Client: Which surface of the target does this nanobody cover?

Consultant: A largely hydrophobic loop and its neighbouring helices, edged with charged residues, on a DUF4158 domain-containing protein from Actinomycetes. Every structure and binding verdict here is a prediction from modelling, not a measurement.

Client: The target sequence is: MSEKMFSEEQLEQLRSFPEISADELIRYFTPTSADVAFVDPGRGRRSVDQLGMLVQLCTLPWLGFVPDDVASAPPAAVARVAERLGVSPAALSLYGHRAQTRSDHLGQVAKYLEWQTAPAGSRAGTVPAGSGDGA

The starting nanobody, numbered sequentially like the target, is: QVQLQESGGGLVQPGGSLRLSCAASGFNFSNFAMSWVRQAPGEGREWVSTIIIMDGDKYYADSVKGRFTIARDNVKNTLYLLMDSLKSDDTAVYYCARFLQTEVGQHYWGQGTQVTVSS

Predicted complex (target, then binder):
Amino acid sequence: MSEKMFSEEQLEQLRSFPEISADELIRYFTPTSADVAFVDPGRGRRSVDQLGMLVQLCTLPWLGFVPDDVASAPPAAVARVAERLGVSPAALSLYGHRAQTRSDHLGQVAKYLEWQTAPAGSRAGTVPAGSGDGA
Amino acid sequence: QVQLQESGGGLVQPGGSLRLSCAASGFNFSNFAMSWVRQAPGEGREWVSTIIIMDGDKYYADSVKGRFTIARDNVKNTLYLLMDSLKSDDTAVYYCARFLQTEVGQHYWGQGTQVTVSS
């Protein structure tokens, strides 16, 4: 019965959030002012989307990926992020129903985290504009 | 710039073995889960395997369980796929990708490496 094949339970772990420790909660779910500004660029984004994106932004460094069911994020983690944004943590239940929207947000989050390999706000023009990748 | 470059593919007989490598640069490799995805001619993309950063847990598609092993070297920023007992159905271009979410196959990935299993 040695498991040479991974169980359906292990695959399910990729789809839902694991338990979070107190140390992980503080380490990963403490968004910076730059993180908040990223998810709320000048008032155009709804509170539900701000919350969902910020949960994804904090989750990505923690797990290296974001589970599909973002709304199932640990309640304590959601509460910390929601408090930072000044929104209700309950709003997260409305987030992520459209996979395309969730995917688009996560793409933006991943780009933000890679582009911001230097501390947020530490430099204007973090990557020279002339790097022009044609994107 | 995120860059992923796959290598190690080739022509192999059924039952053979190959080791694929993926050199990663331009991002914090050790902070991301990584996947292998493959695409056979005329087919959509198929998830093959994922390795996450916590505990180094490894996940495999049913089609490759017991035959393929995913591994990573965070010092060398390199992802590996060790393929044993290869079958003709494994013929595909293999891409490494940053794994962000299971429902989304729109990860950034490189140009791929061709694996051809043919007698």
């Amino acid at each position: 019965m040695s498991e040479k094949m991974f169980s359906e339970e292990q695959l399910e772990q990729l789809r839902s959030f694991p338990e979070i420790s107190a140390d992980e909660l503080i380490r990963y779910f403490t968004p910076t002012s730059a993180d908040v500004a990223f998810v709320d660029p000048g008032r155009g984004r709804r509170s539900v989307d701000q919350l969902g994106m910020l949960v994804q932004l904090c989750t990505l460094p923690w797990l290296g990926f974001v589970p599909d069911d973002v709304a199932s994020a640990p309640p304590a983690a959601v509460a910390r992020v929601a408090e930072r944004l000044g929104v209700s943590p309950a709003a997260l239940s409305l987030y992520g129903h459209r996979a395309q929207t969730r995917s688009d947000h996560l793409g933006q989050v991943a780009k933000y985290l890679e582009w911001q390999t230097a501390p947020a706000g530490s430099r204007a023009g973090t990557v020279p504009a002339g790097s022009g990748d044609g994107a | 710039q995120v860059q992923l470059q796959e290598s190690g593919g080739g022509l192999v007989q059924p039952g053979g073995s190959l080791r694929l490598s993926c050199a990663a640069s331009g991002f914090n490799f050790s902070n991301f889960a990584m996947s292998w995805v493959r695409q056979a001619p005329g087919e959509g993309r198929e998830w093959v395997s994922t390795i996450i950063i916590m505990d180094g847990d490894k996940y495999y598609a049913d089609s490759v369980k017991g035959r393929f092993t995913i591994a990573r070297d965070n010092v060398k920023n390199t992802l590996y796929l060790l393929m044993d007992s290869l079958k003709s159905d494994d013929t595909a271009v293999y891409y490494c990708a940053r794994f962000l979410q299971t429902e989304v196959g729109q990860h950034y990935w490189g140009q791929g490496t061709q694996v051809t299993v043919s007698s």

The first step swaps binder Asn31 to Ser and Lys58 to Thr. Asn31 in CDR1 grazes target Leu60 and Gly64; Lys58 in CDR2 has no stable contact.

Consultant: The predicted effect is negative, so the start remains our template, the best design so far. No reliable pose emerges to explain why.

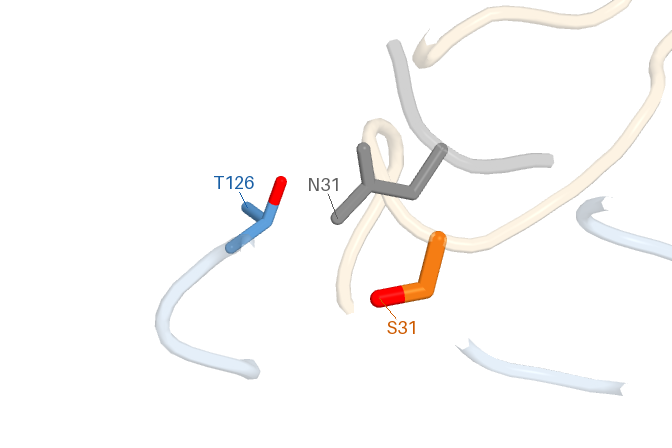
Asn31 to Ser, with the old side chain gray, the new one orange and target Thr126 blue. Here and below, any dashes link polar atoms that lie close in one sampled model; the text counts only contacts that most of the models share.

Client: What about Met54 to Ile, Gln101 to Ser and Gln106 to Tyr? Only Gln101, in CDR3, has steady contacts: it lies against target Val66, Asp68 and Leu106 and hydrogen-bonds to Arg102 and the Pro67 backbone.

Consultant: The predicted effect is positive, and this becomes the template. The pose shifts: Ile54 meets target Glu24, Trp62 and Leu63, Tyr106 reaches target Met5 and Phe6, and Ser101 keeps only faint contact. CDR2 also gains backbone hydrogen bonds to target Trp62 and Leu63. These gains may outweigh the lost glutamine contacts, though no swap earns sole credit.

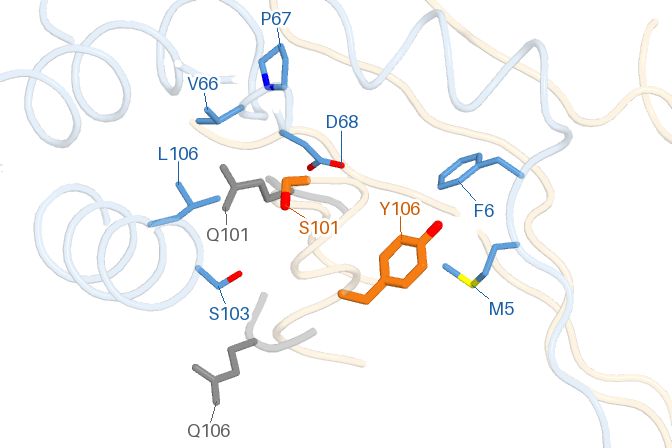
Gln101 to Ser and Gln106 to Tyr, with target Met5, Phe6, Val66 and Asp68.

Client: And Ala33 to Leu with Leu100 to Phe? Their backbones bond to target Gly64 and Val66 respectively, and Leu100 rests against target Leu60, Leu106 and Ala110.

Consultant: Strongly negative in prediction, with no dependable pose. Larger side chains may not fit where the two backbones meet.

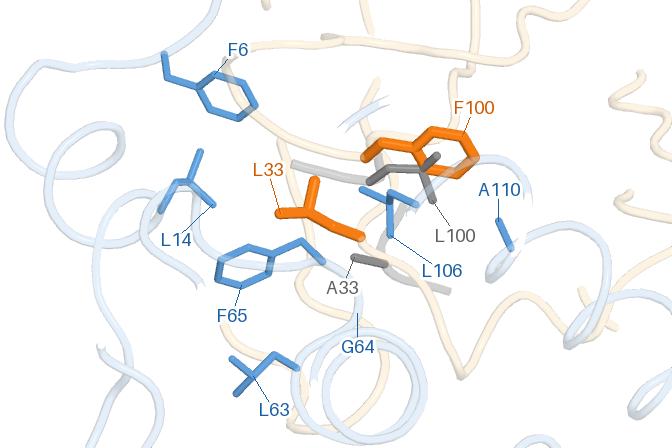
Ala33 to Leu and Leu100 to Phe, with target Gly64, Phe65, Leu106 and Ala110.

Client: Next come Asn31 to Ser, Arg98 to Lys and Tyr108 to Leu. Asn31 now bonds to the target's Leu113 backbone, Arg98 packs and forms a salt bridge with target Glu114, and Tyr108 brushes target Lys111 and Glu114.

Consultant: Together they have a negative predicted effect. Lys98 keeps the bridge without the packing, Ser31 loses the hydrogen bond, and Leu108 makes no lasting contact. Preserving charge apparently cannot offset those losses.

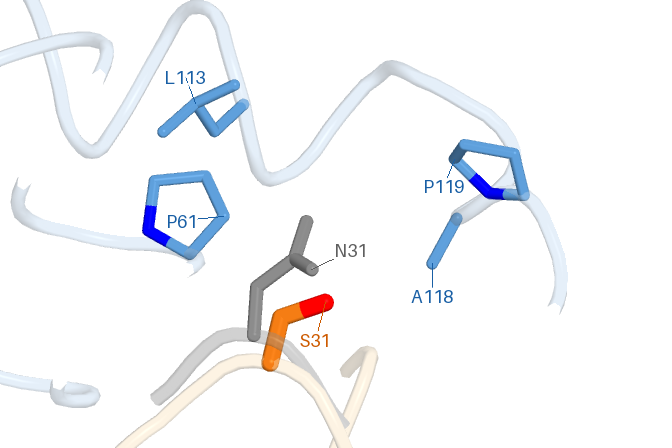
Asn31 to Ser, with target Pro61 and Leu113.

Client: How about Ile54 to Trp and Leu100 to Tyr? Ile54 touches target Glu24, Trp62 and Leu63, and Leu100 target Leu60, Leu106 and Ala110.

Consultant: The prediction is sharply negative. No trustworthy pose results, so crowding by the rings is only an inference.

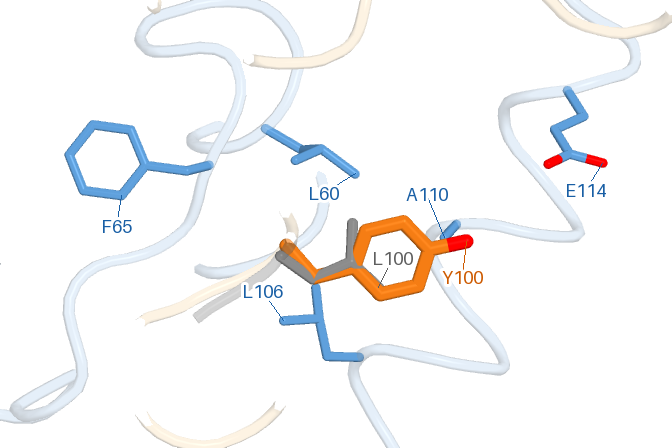
Leu100 to Tyr, with target Leu60, Leu106 and Ala110.

Client: What does Ile53 to Asn do alone? This CDR2 residue lies against target Trp62, Leu63 and Gly64, pairing backbones with Leu63.

Consultant: It has a large positive predicted effect and joins the template. Asn53 keeps that pairing and adds a hydrogen bond to the target's Pro61 backbone. A small amide probably suits this exposed backbone, even though Ile54 loses its contact with target Glu24 and its bond to Trp62.

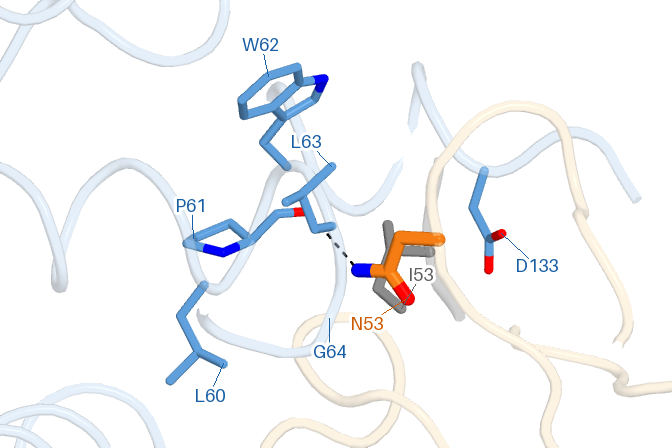
Ile53 to Asn, with target Pro61, Trp62, Leu63 and Gly64.

Client: Then Asp55 to Ser, Arg98 to Asn and His107 to Val? Asp55 has no steady partner, Arg98 pairs with target Glu114, and His107 skims target Met1.

Consultant: The predicted effect is strongly negative. None of the new residues holds the target. Losing the salt bridge is the likeliest cause, despite a new hydrogen bond from Tyr108 to target Glu114.

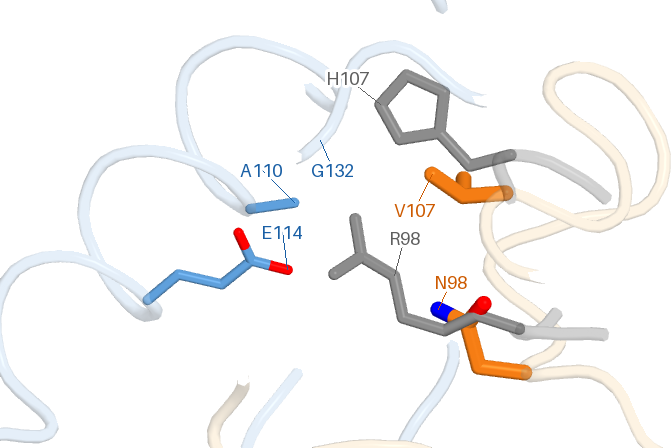
Arg98 to Asn and His107 to Val, with target Ala110 and Glu114.

Client: Consider Ile52 to Arg, Ile54 to Lys and Thr102 to Ala. The isoleucines cover target Phe65, Trp62 and Leu63; Thr102 touches target Phe6, Leu11 and Leu14 and hydrogen-bonds to Asp68.

Consultant: This step is predicted to be negative. Arg52 retains target Phe65 and bonds to the Trp62 backbone, but Lys54 and Ala102 make only glancing contacts. The lost packing and bonds to Asp68 probably outweigh that gain.

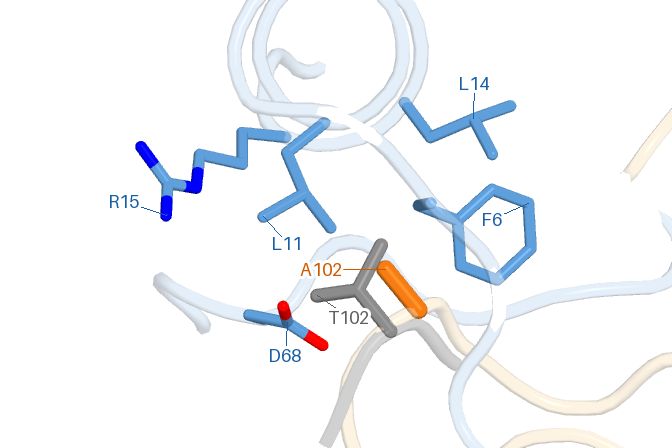
Thr102 to Ala, with target Phe6, Leu11, Leu14 and Asp68.

Client: And Asp57 to Arg with His107 to Asp? Asp57 in CDR2 lacks stable contacts, while His107 in CDR3 just reaches target Met1.

Consultant: The predicted effect is positive, and both enter the template. Arg57 has no steady partner, Asp107 only grazes target Ala110, and Leu100 loses target Leu60. The contacts do not explain the gain.

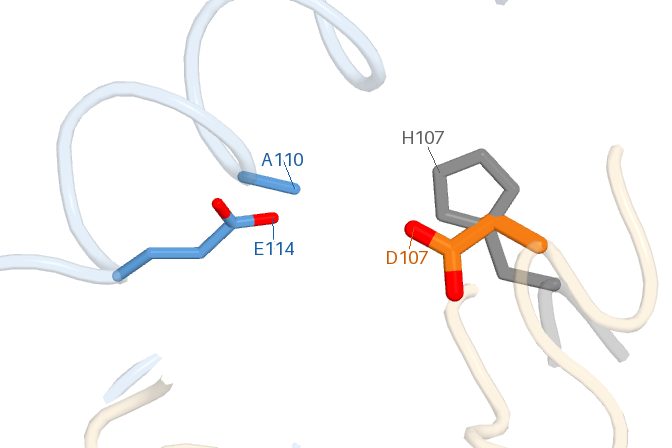
His107 to Asp, with target Ala110 and Glu114.

Client: What of Tyr59 to Val? The CDR2 tyrosine leans on target Gln13 and Leu14.

Consultant: Roughly neutral in prediction, so the template stays. Valine touches both, plus target Gln10, suggesting that the ring is dispensable.

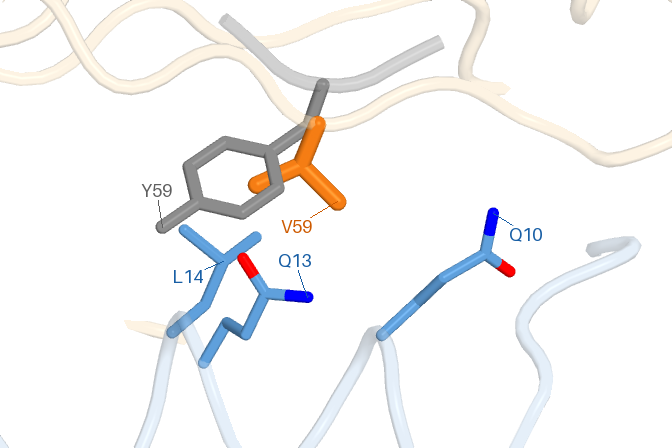
Tyr59 to Val, with target Gln10, Gln13 and Leu14.

Client: Now Phe32 to Leu and Ile54 to Tyr. Phe32 in CDR1 sits against target Leu60, Ala110 and Leu113, and Ile54 against target Pro18, Trp62 and Leu63.

Consultant: A large negative effect is predicted. Tyr54 keeps those partners and bonds to target Glu24, but Leu32 retains only Leu60, and Asn53 loses its bond to target Pro61. The smaller leucine may underfill its site, though either swap could be responsible.

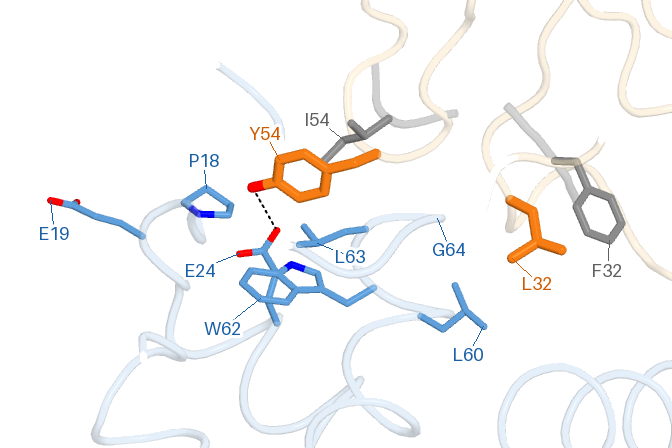
Phe32 to Leu and Ile54 to Tyr, with target Pro18, Glu24, Leu60 and Trp62.

Client: How does Asn28 to Leu fare? This CDR1 asparagine bonds to the backbones of target Glu114 and Gln116 and touches Thr117.

Consultant: The prediction is essentially unchanged, and the template keeps Asn28. Leucine only brushes target Leu113 and Glu114, but new contacts, including a bond from binder Thr50 to target Gln10, may compensate.

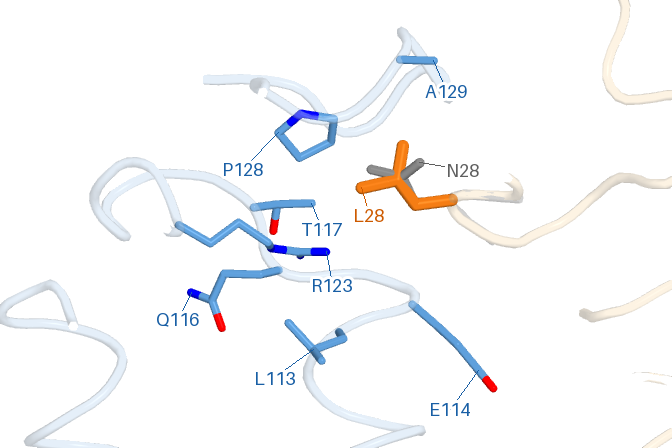
Asn28 to Leu, with target Leu113, Glu114, Gln116 and Thr117.

Client: And Glu103 to Ser? This CDR3 glutamate forms a salt bridge with target Arg102 and a backbone bond to the like-charged Asp68.

Consultant: The predicted effect is about neutral, leaving the template alone. Serine keeps the backbone bond and adds a side-chain bond to Asp68. That, with less repulsion, plausibly balances the lost bridge.

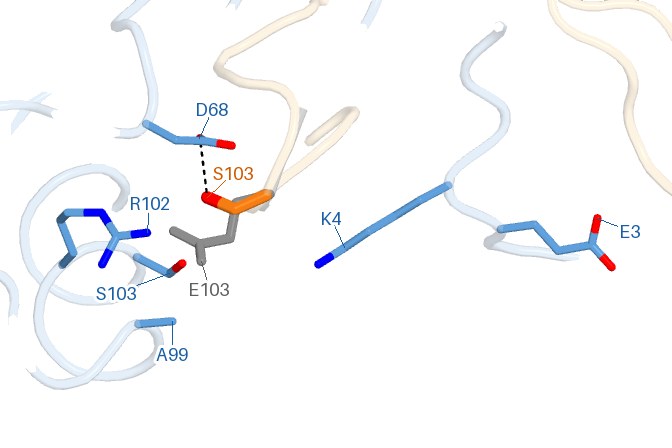
Glu103 to Ser, with target Asp68, Ala99 and Arg102.

Client: What about Phe27 to Ala, Phe99 to Leu and Leu100 to Phe? Phe27 touches target Glu114; Phe99, target Phe6, Leu14 and Phe65; and Leu100, target Leu106 and Ala110.

Consultant: The prediction turns heavily negative. The pose shifts, Ala27 loses contact, Leu99 gives up target Leu14, and Phe32 leaves target Ala110 and Leu113. Phe100 keeps the leucine's partners, so the cost may lie in weakened packing around it.

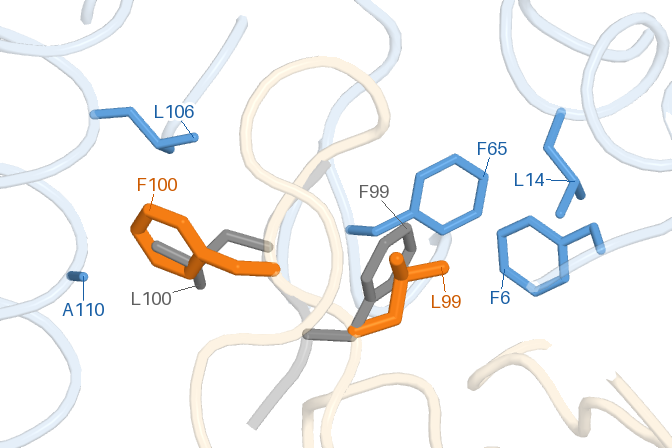
Phe99 to Leu and Leu100 to Phe, with target Phe6, Leu14, Phe65 and Leu106.

Client: And Ile52 to Val with Tyr59 to Gly? Ile52 contacts target Phe65, and Tyr59 target Gln13 and Leu14.

Consultant: Their predicted effect is strongly negative. Val52 still reaches Phe65, but Gly59 loses its partners and several contacts elsewhere disappear. Since valine is tolerated at 59, removing that side chain entirely may be the problem, although the swap at 52 could contribute.

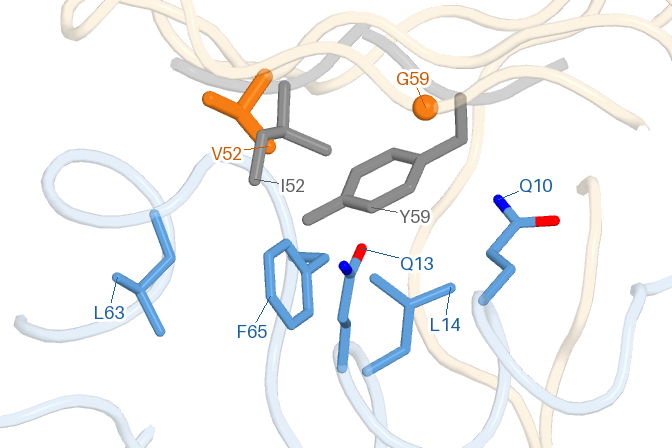
Ile52 to Val and Tyr59 to Gly, with target Gln13, Leu14 and Phe65.

Client: Which design ranks best overall?

Consultant: The template carrying Ile53 to Asn, Met54 to Ile, Asp57 to Arg, Gln101 to Ser, Gln106 to Tyr and His107 to Asp. Its predicted binding is far better than the start's, with a confidently modelled interface.

Its sequence is: QVQLQESGGGLVQPGGSLRLSCAASGFNFSNFAMSWVRQAPGEGREWVSTIINIDGRKYYADSVKGRFTIARDNVKNTLYLLMDSLKSDDTAVYYCARFLSTEVGYDYWGQGTQVTVSS

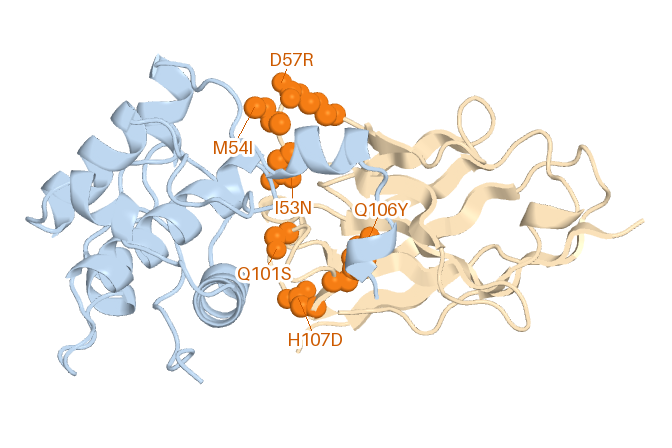
The final complex, with the target pale blue, the binder pale orange and side chains that differ from the start as orange spheres.

Client: So what does this target want from a binder?

Consultant: The predictions favor backbone pairing with target Leu63, Gly64 and Val66 through binder positions 53, 33 and 100, with asparagine at 53 the clearest single gain. Around these they favor hydrophobic packing from binder Phe32, Ile52, Ile54, Phe99 and Leu100, plus Arg98 facing target Glu114 and Thr102 bonding to target Asp68. Binder position 59 accepts tyrosine or valine, while 28 and 103 allow some freedom.

They disfavor extra bulk at binder position 33, aromatic rings at 54 or 100, smaller residues at 32 or 99, glycine at 59 and losing the charge at 98. Those warnings all come from combined swaps, so each remains an inference.